The target is bis(5'-nucleosyl)-tetraphosphatase [asymmetrical], an enzyme that cleaves dinucleoside tetraphosphates. The site lies mainly on its N-terminal segment and a pair of strands joined by a short loop, where aromatic side chains sit among basic ones.

Target sequence: MAREISAGVILFRRTPEPHYLLLHYESGHWDFPKGHIEPGEDAQQTAMRELKEETGISDLSFVDGYKQSLRYFFRQKGIGIFKLVIYFLAETDWSEVSLSDEHIGFDWLPYDLAMSRLTFKNSQDLLAQAHEHLRAARPSGQGDE

Starting sequence of the 73-residue minibinder: QELTLKELYARADVIFEENFPDYPDGPDEPELSPENREMLNRLMDALDRYEAENGPLPRDEDGRGVLPESVLQ

Co-folded model of the target and the binder:
Amino acid sequence: MAREISAGVILFRRTPEPHYLLLHYESGHWDFPKGHIEPGEDAQQTAMRELKEETGISDLSFVDGYKQSLRYFFRQKGIGIFKLVIYFLAETDWSEVSLSDEHIGFDWLPYDLAMSRLTFKNSQDLLAQAHEHLRAARPSGQGDE
Amino acid sequence: QELTLKELYARADVIFEENFPDYPDGPDEPELSPENREMLNRLMDALDRYEAENGPLPRDEDGRGVLPESVLQ
């Protein structure tokens, strides 16, 4: 058995509601930007590096109080794998995406469309938590508290 | 209740052999009993603690963390 640790980011921009960046991977699934943690990196550094490598985006502001883990298990070449992905939440003003060769598409989607687009239930759960976090951080109907 | 890391590893190995087909990475898992899922999560928690106390696990050829042989013997 082996352990894999990755980090990623739920990246959004406001126009005027949050629109979330989803990537279309060559395997056919839609998910958030993520990748393996390299030696000497923490999870946040990994998330920023992978975002830049996969999309060209490096201008972002992390949202305080959101750090979620996705745990899942799979078997590959007869080896059980323990996967941990650490997700952060971040805002960008930048909309231009330059995809790496590993991805076949992208979209900026409002919550409901992003939920429908995401391939995996666990990723949908992460987005639901992120969306609620953004709502809870902004007082309802007021912009000054 | 207080399973060692070796015991958790051994139980997890059986769960992987019995429930998981050999196929590519993805966050969608086979349906697991609550007991089996809890056992895998206990090993994950034990691995988190081990790395917090001992530093990153040694890496295999694919860059994946593996338990030292002294822990598995």

All structures and binding effects described here are computed, not measured, and may be mistaken. The binder meets the site with its first two helices, the loop between them and a later loop. Each variant is compared with the parent sequence, meaning the best design up to that point.

The first variant combines Y23K and M44Y. The binder's loop residue Tyr23 forms a backbone hydrogen bond with target Arg75, and Met44, in helix 2, rests against target Arg71, Phe82 and Leu84. Predicted affinity increases, and both swaps enter the parent sequence. Lys23 and Tyr44 keep those contacts, while binder Asp22 and Asp25 gain salt bridges to target Arg75 and Lys83, respectively. A ring may cover the strand surface better than methionine, although this comparison cannot separate the swaps.

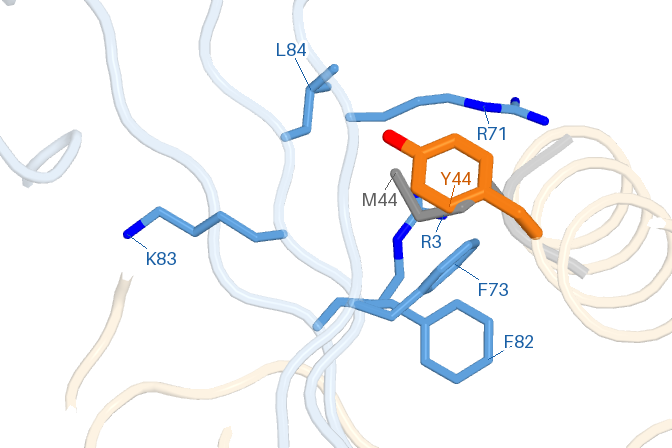
M44Y beside target Arg71, Phe82 and Leu84, with the old side chain gray, the new one orange and target residues blue. Only one of the repeated predictions is pictured each time, with dashes for its possible hydrogen bonds; the text follows the consensus of the predictions, so the two can differ.

F20E and P24L alter the loop after helix 1, where Phe20 lies against target Phe73, Phe74 and Arg75, and Pro24 grazes target Phe74 and Gln76. With this pair included, the binder is expected to fall far behind the parent sequence. No reliable bound arrangement emerges. Placing a carboxylate against aromatic rings is a plausible cost, as is losing the rigidity of proline.

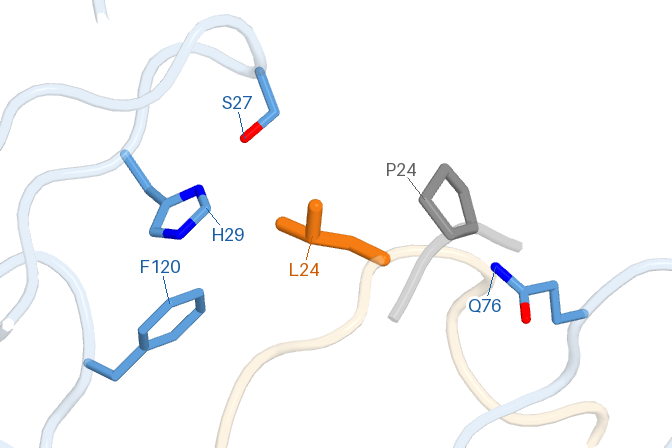
P24L with target Ser27, His29, Gln76 and Phe120.

Y9V and F20K replace the same phenylalanine along with Tyr9 of helix 1, which touches target Met1 and hydrogen-bonds to its backbone. The computed binding call is a large loss. Again the binder cannot be placed with confidence. Both variants lacking Phe20 fare badly with opposite charges, suggesting that the ring matters, though neither changes it alone.

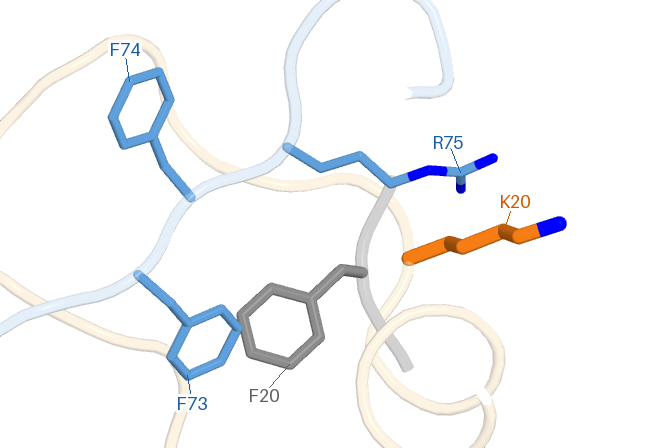
F20K with target Phe73, Phe74 and Arg75.

A12L enlarges a helix 1 alanine that contacts target Met1. The variant's modelled affinity decreases. Leu12 still meets that methionine, and binder Tyr44 gains a hydrogen bond to the backbone of target Lys83, so the contacts do not explain the decline.

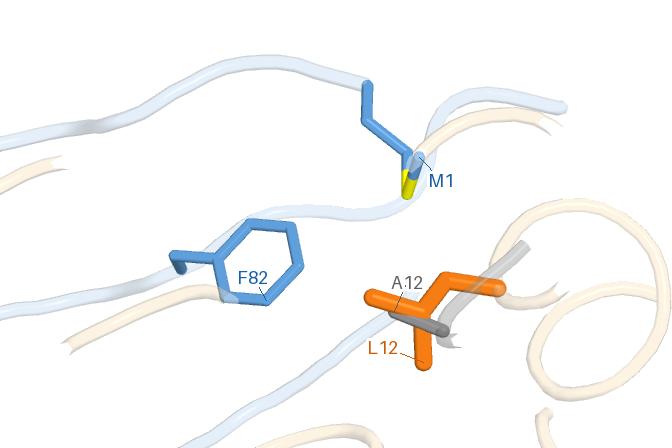
A12L with target Met1 and Phe82.

K23R and L43K change the loop lysine whose backbone pairs with target Arg75 and a helix 2 leucine lying against target Met1 and Phe82. A binder carrying both is predicted to underperform the parent sequence by a wide margin. The new residues keep those partners, but binder Tyr9 loses its hydrogen bond to target Met1, and binder Asp45 its salt bridge to target Arg71. A charge in the nonpolar surroundings of position 43 may be responsible, but K23R cannot be excluded.

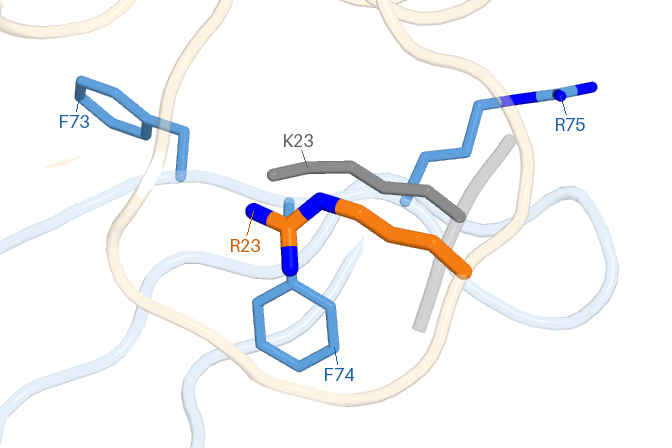
K23R with target Phe73, Phe74 and Arg75.

The next variant carries A12I and D25E. Binder Ala12 touches target Met1, while Asp25, in the loop, bridges to target Lys83, hydrogen-bonds to Tyr72 and contacts Phe74, close to the like charge of Glu4. The predicted call is a loss of binding. Ile12 additionally reaches target Phe82 and Glu25 keeps the aspartate's partners, but the bridge from binder Asp22 to target Arg75 disappears. Extra bulk at either position may disturb the fit.

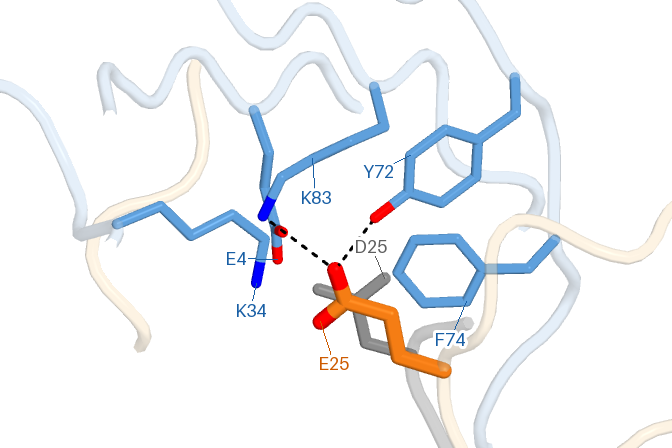
D25E with target Glu4, Lys34, Tyr72, Phe74 and Lys83.

D25P and L47R remove that aspartate, with its links to target Tyr72 and Lys83, and a helix 2 leucine that sits on target Phe82. Computed affinity drops sharply. Pro25 touches target Phe74 and Gln76 without the former polar bonds, and Arg47 turns to target Ala2 and the backbone of Met1. Lost charge pairing and poorer coverage of target Phe82 could both contribute.

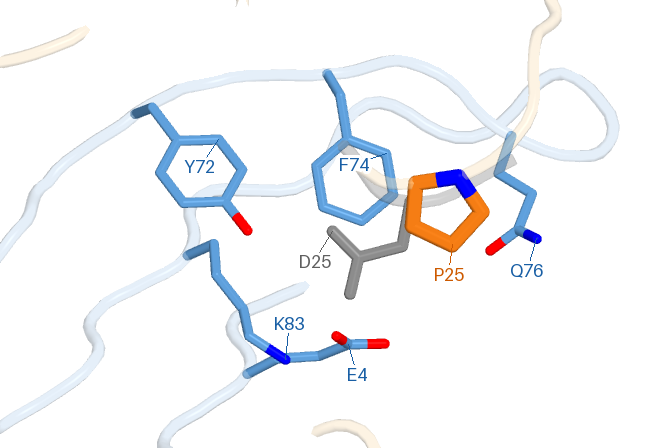
D25P with target Tyr72, Phe74, Gln76 and Lys83.

E17N and L43G involve both helices: Glu17 only brushes target Arg75, and Leu43 contacts target Met1 and Phe82. With these swaps, the binder is expected to outbind the parent sequence, and both are carried forward. Asn17 hydrogen-bonds to target Arg75, Gly43 hardly reaches target Phe82, and binder Asp25 adds a salt bridge to target Lys34. The new polar contacts may outweigh the lost packing, though neither swap can be credited alone.

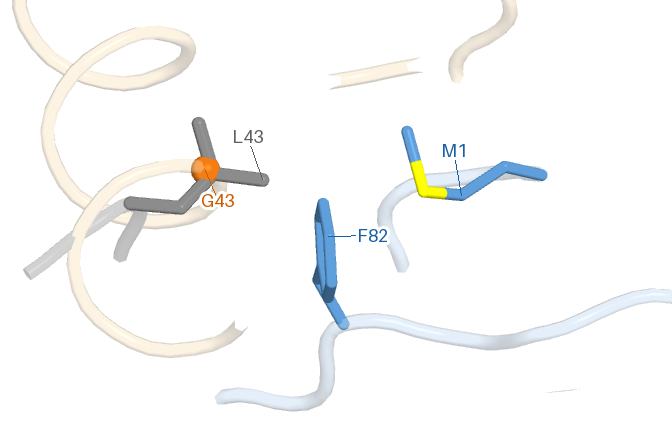
L43G with target Met1 and Phe82.

D28P and N41L replace a loop aspartate resting on target Phe120 and a helix 2 asparagine that hydrogen-bonds to target Arg71. The modelled binding call is a loss. Pro28 keeps the aspartate's contact, whereas Leu41 gives up the hydrogen bonding and leans on target Phe73. That trade may be unfavorable, or proline may constrain the loop.

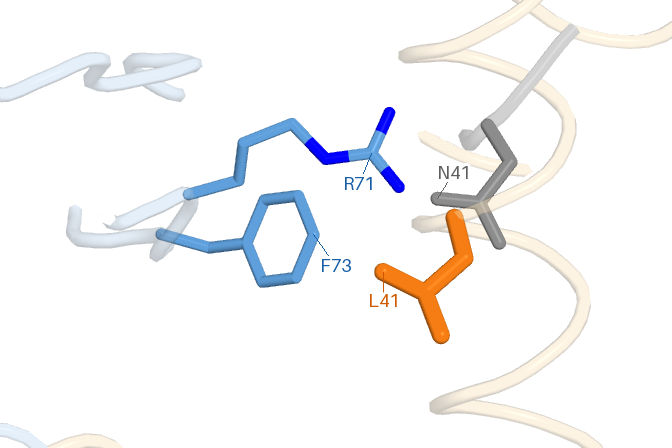
N41L with target Arg71 and Phe73.

Y44M, made alone, restores methionine where the binder's tyrosine covers target Arg71, Phe73 and Phe82. Predicted affinity decreases greatly. Of these partners Met44 retains only Phe82, the binder shifts on the target, and binder Phe20 and Asp22 lose interactions with target Arg75. The broad ring appears to hold the binder in register, which supports a role for M44Y in the first variant.

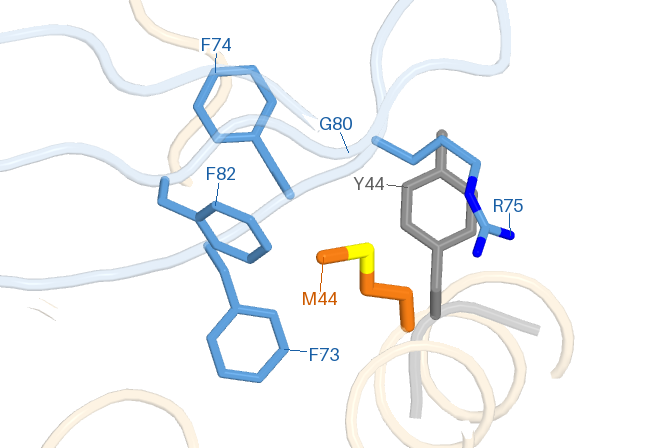
Y44M with target Phe73, Arg75 and Phe82, the old binder superimposed on the new pose.

D28V puts a branched, nonpolar residue in place of the loop aspartate that contacts target Phe120. As long as it is included, the binder is predicted to trail the parent sequence badly. Val28 leaves Phe120 and only skims target Phe73, while binder Asp22 loses its bridge to target Arg75. Aspartate may support a loop shape that valine disfavors.

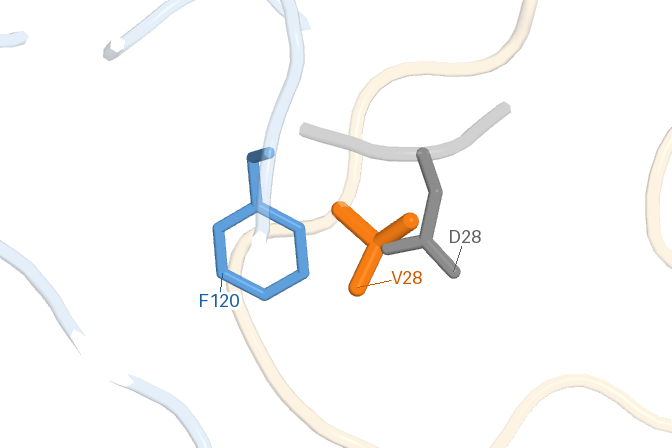
D28V with target Phe120.

N41F exchanges the helix 2 asparagine that hydrogen-bonds to target Arg71. The computed call for binding is a loss. Phe41 lies against target Arg71 and Phe73 but forms no hydrogen bond. As in the variant containing Leu41, nonpolar contact seems a poor substitute for the polar interaction in this parent sequence.

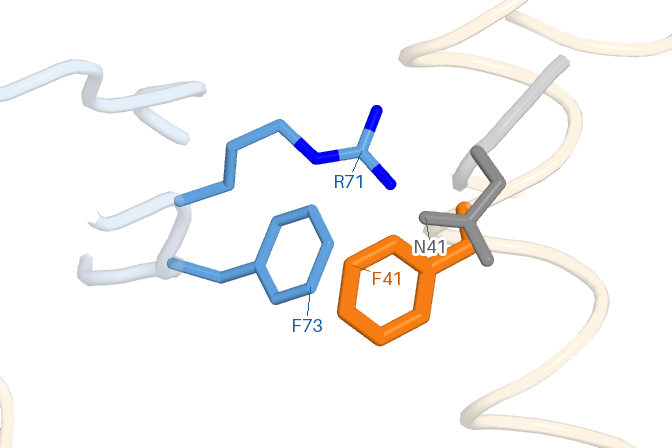
N41F with target Arg71 and Phe73.

F16V shrinks a helix 1 residue that touches target Met1, Phe73, Phe74, Gly80 and Phe82. The variant's predicted affinity increases, and it becomes the parent sequence. Val16 contacts target Met1, Phe73 and Arg75. Binder Tyr44 gains hydrogen bonds to the backbone of target Lys83 and Leu84, although binder Asn41 loses its side-chain bond to target Arg71. The smaller residue may let the helices settle more favorably on the strands.

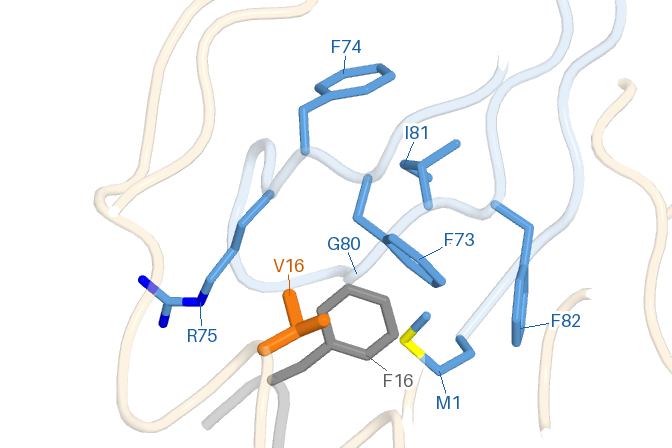
F16V with target Met1, Phe73, Phe74, Arg75 and Phe82.

D13S and D28N each remove a negative charge. Asp13, in helix 1, hydrogen-bonds to the backbone of target Met1, and Asp28 touches target Phe120. With both present, the binder is expected to underperform the parent sequence. Ser13 stays beside Met1 without the hydrogen bond, Asn28 keeps its contact, and binder Asn17 loses its bond to target Arg75. The missing polar bonds are a likely cause, with each swap's share unresolved.

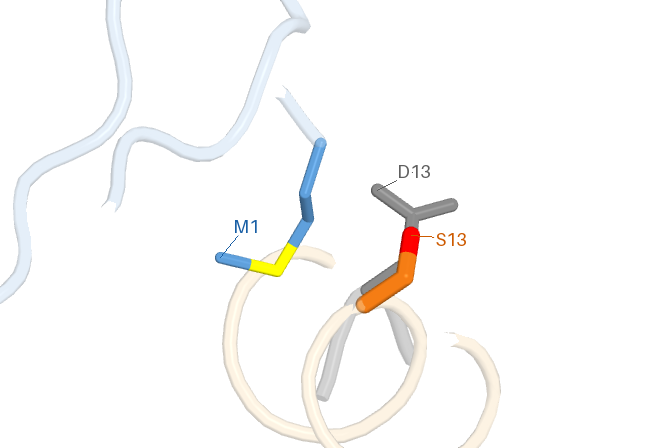
D13S with target Met1.

G43F adds a ring in helix 2, where glycine makes only marginal contact with target Phe82. The predicted binding call is essentially no change, and the parent sequence keeps glycine. Phe43 reaches target Met1, Phe73 and Phe82, but binder Val16 and Asn17 lose their interactions with target Arg75. These gains and losses may cancel.

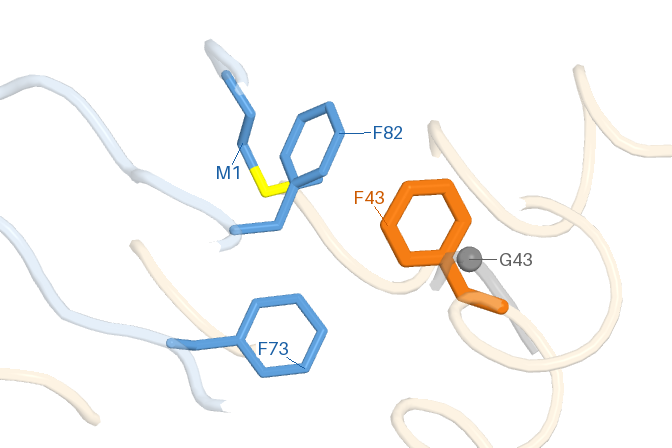
G43F with target Met1, Phe73 and Phe82.

N17E and G65V alter the asparagine bonded to target Arg75 and a glycine in the later loop whose backbone pairs with target Arg3. Modelled affinity falls steeply. Glu17 scarcely meets Arg75. Val65 keeps the backbone bond and presses against Arg3, which loses its contacts with binder Tyr44. Disruption around either target arginine could account for the result.

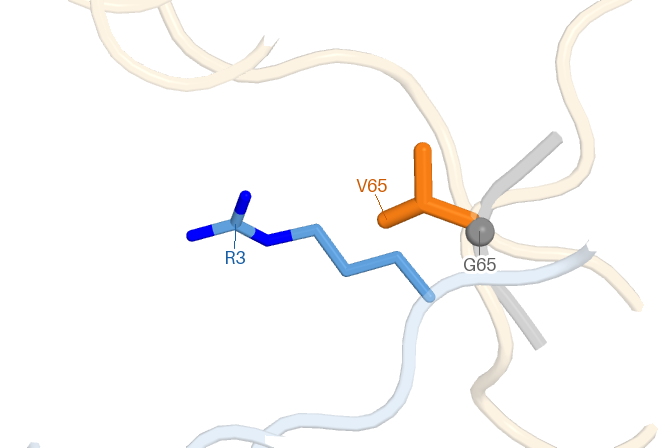
G65V with target Arg3.

D25E, now alone, lengthens the loop aspartate that bridges to target Lys34 and Lys83 and hydrogen-bonds to target Tyr72. A binder with this swap is predicted to bind less well than the parent sequence. Glu25 preserves those bonds and adds packing, while binder Pro27 loses contact with target Asn122. The contacts offer little explanation, though the longer side chain may displace the loop.

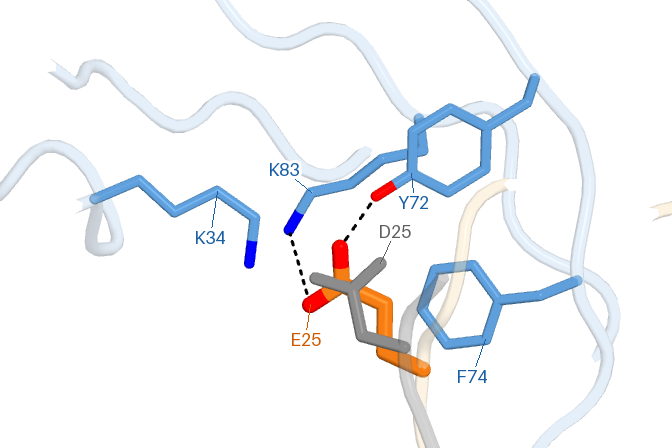
D25E with target Lys34, Tyr72, Phe74 and Lys83.

L40Y replaces a helix 2 leucine seated against target Phe73. The computed binding call is a large loss. The prediction yields no trustworthy complex, so new contacts cannot be assigned. Tyrosine may be too large, or its hydroxyl too polar, for the space that leucine fills.

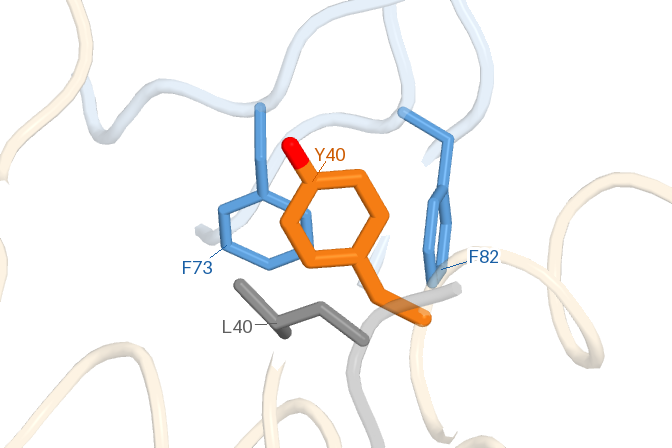
L40Y with target Phe73 and Phe82.

D25Y and R64L change both interface loops. Binder Asp25 pairs with target Lys34 and Lys83, and binder Arg64 bridges to target Glu4 and hydrogen-bonds to Gln76. Expected affinity decreases greatly. Tyr25 contacts target His29 and hydrogen-bonds to Lys34, while Leu64 retains only the packing against target Ala2, Glu4 and Ile81. Removing salt bridges from both loops is the probable cost.

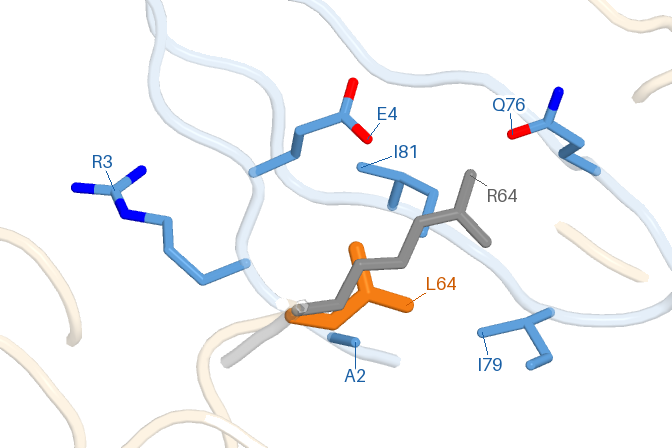
R64L with target Ala2, Glu4, Gln76 and Ile81.

The best design overall is the parent sequence established by F16V, which also carries E17N, Y23K, L43G and M44Y. It is predicted to bind far better than the start, and its interface is modelled with confidence.

Final sequence: QELTLKELYARADVIVNENFPDKPDGPDEPELSPENREMLNRGYDALDRYEAENGPLPRDEDGRGVLPESVLQ

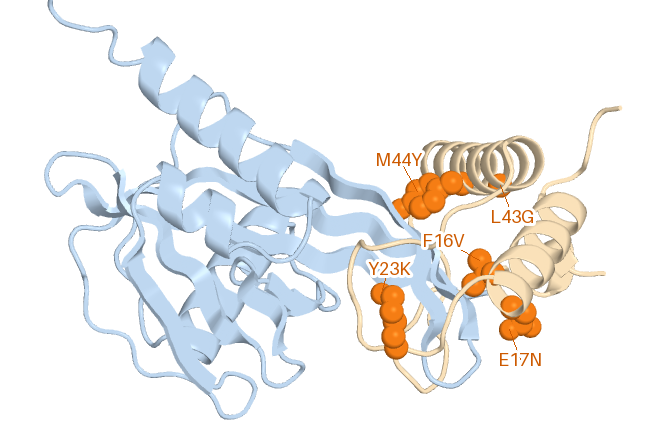
The final complex, with the target pale blue, the binder pale orange and side chains that differ from the start as orange spheres.

The predictions favor a binder that covers target Phe73 and Phe82 with nonpolar groups of well-matched size. The clearest preferences, each supported by a single swap, are tyrosine over methionine at binder position 44, valine over phenylalanine at 16, leucine over tyrosine at 40 and alanine over leucine at 12. Paired swaps suggest keeping an aromatic ring at 20. Position 43 accepts glycine or phenylalanine about equally, whereas the variant with lysine there fares poorly.

Around this core, the predictions favor short polar side chains on the binder: Asp25 facing target Lys34 and Lys83, and Asp28 beside target Phe120. Less direct evidence supports Asn17 for target Arg75, Asp13 for target Met1, Arg64 for target Glu4 and Gly65 against target Arg3. The changes to avoid are charges within the nonpolar patch, extra bulk at binder positions 12, 25 and 40, and nonpolar replacements at 28 and 41. Added contact alone is a poor guide, since several larger side chains touch more of the target without improving predicted binding.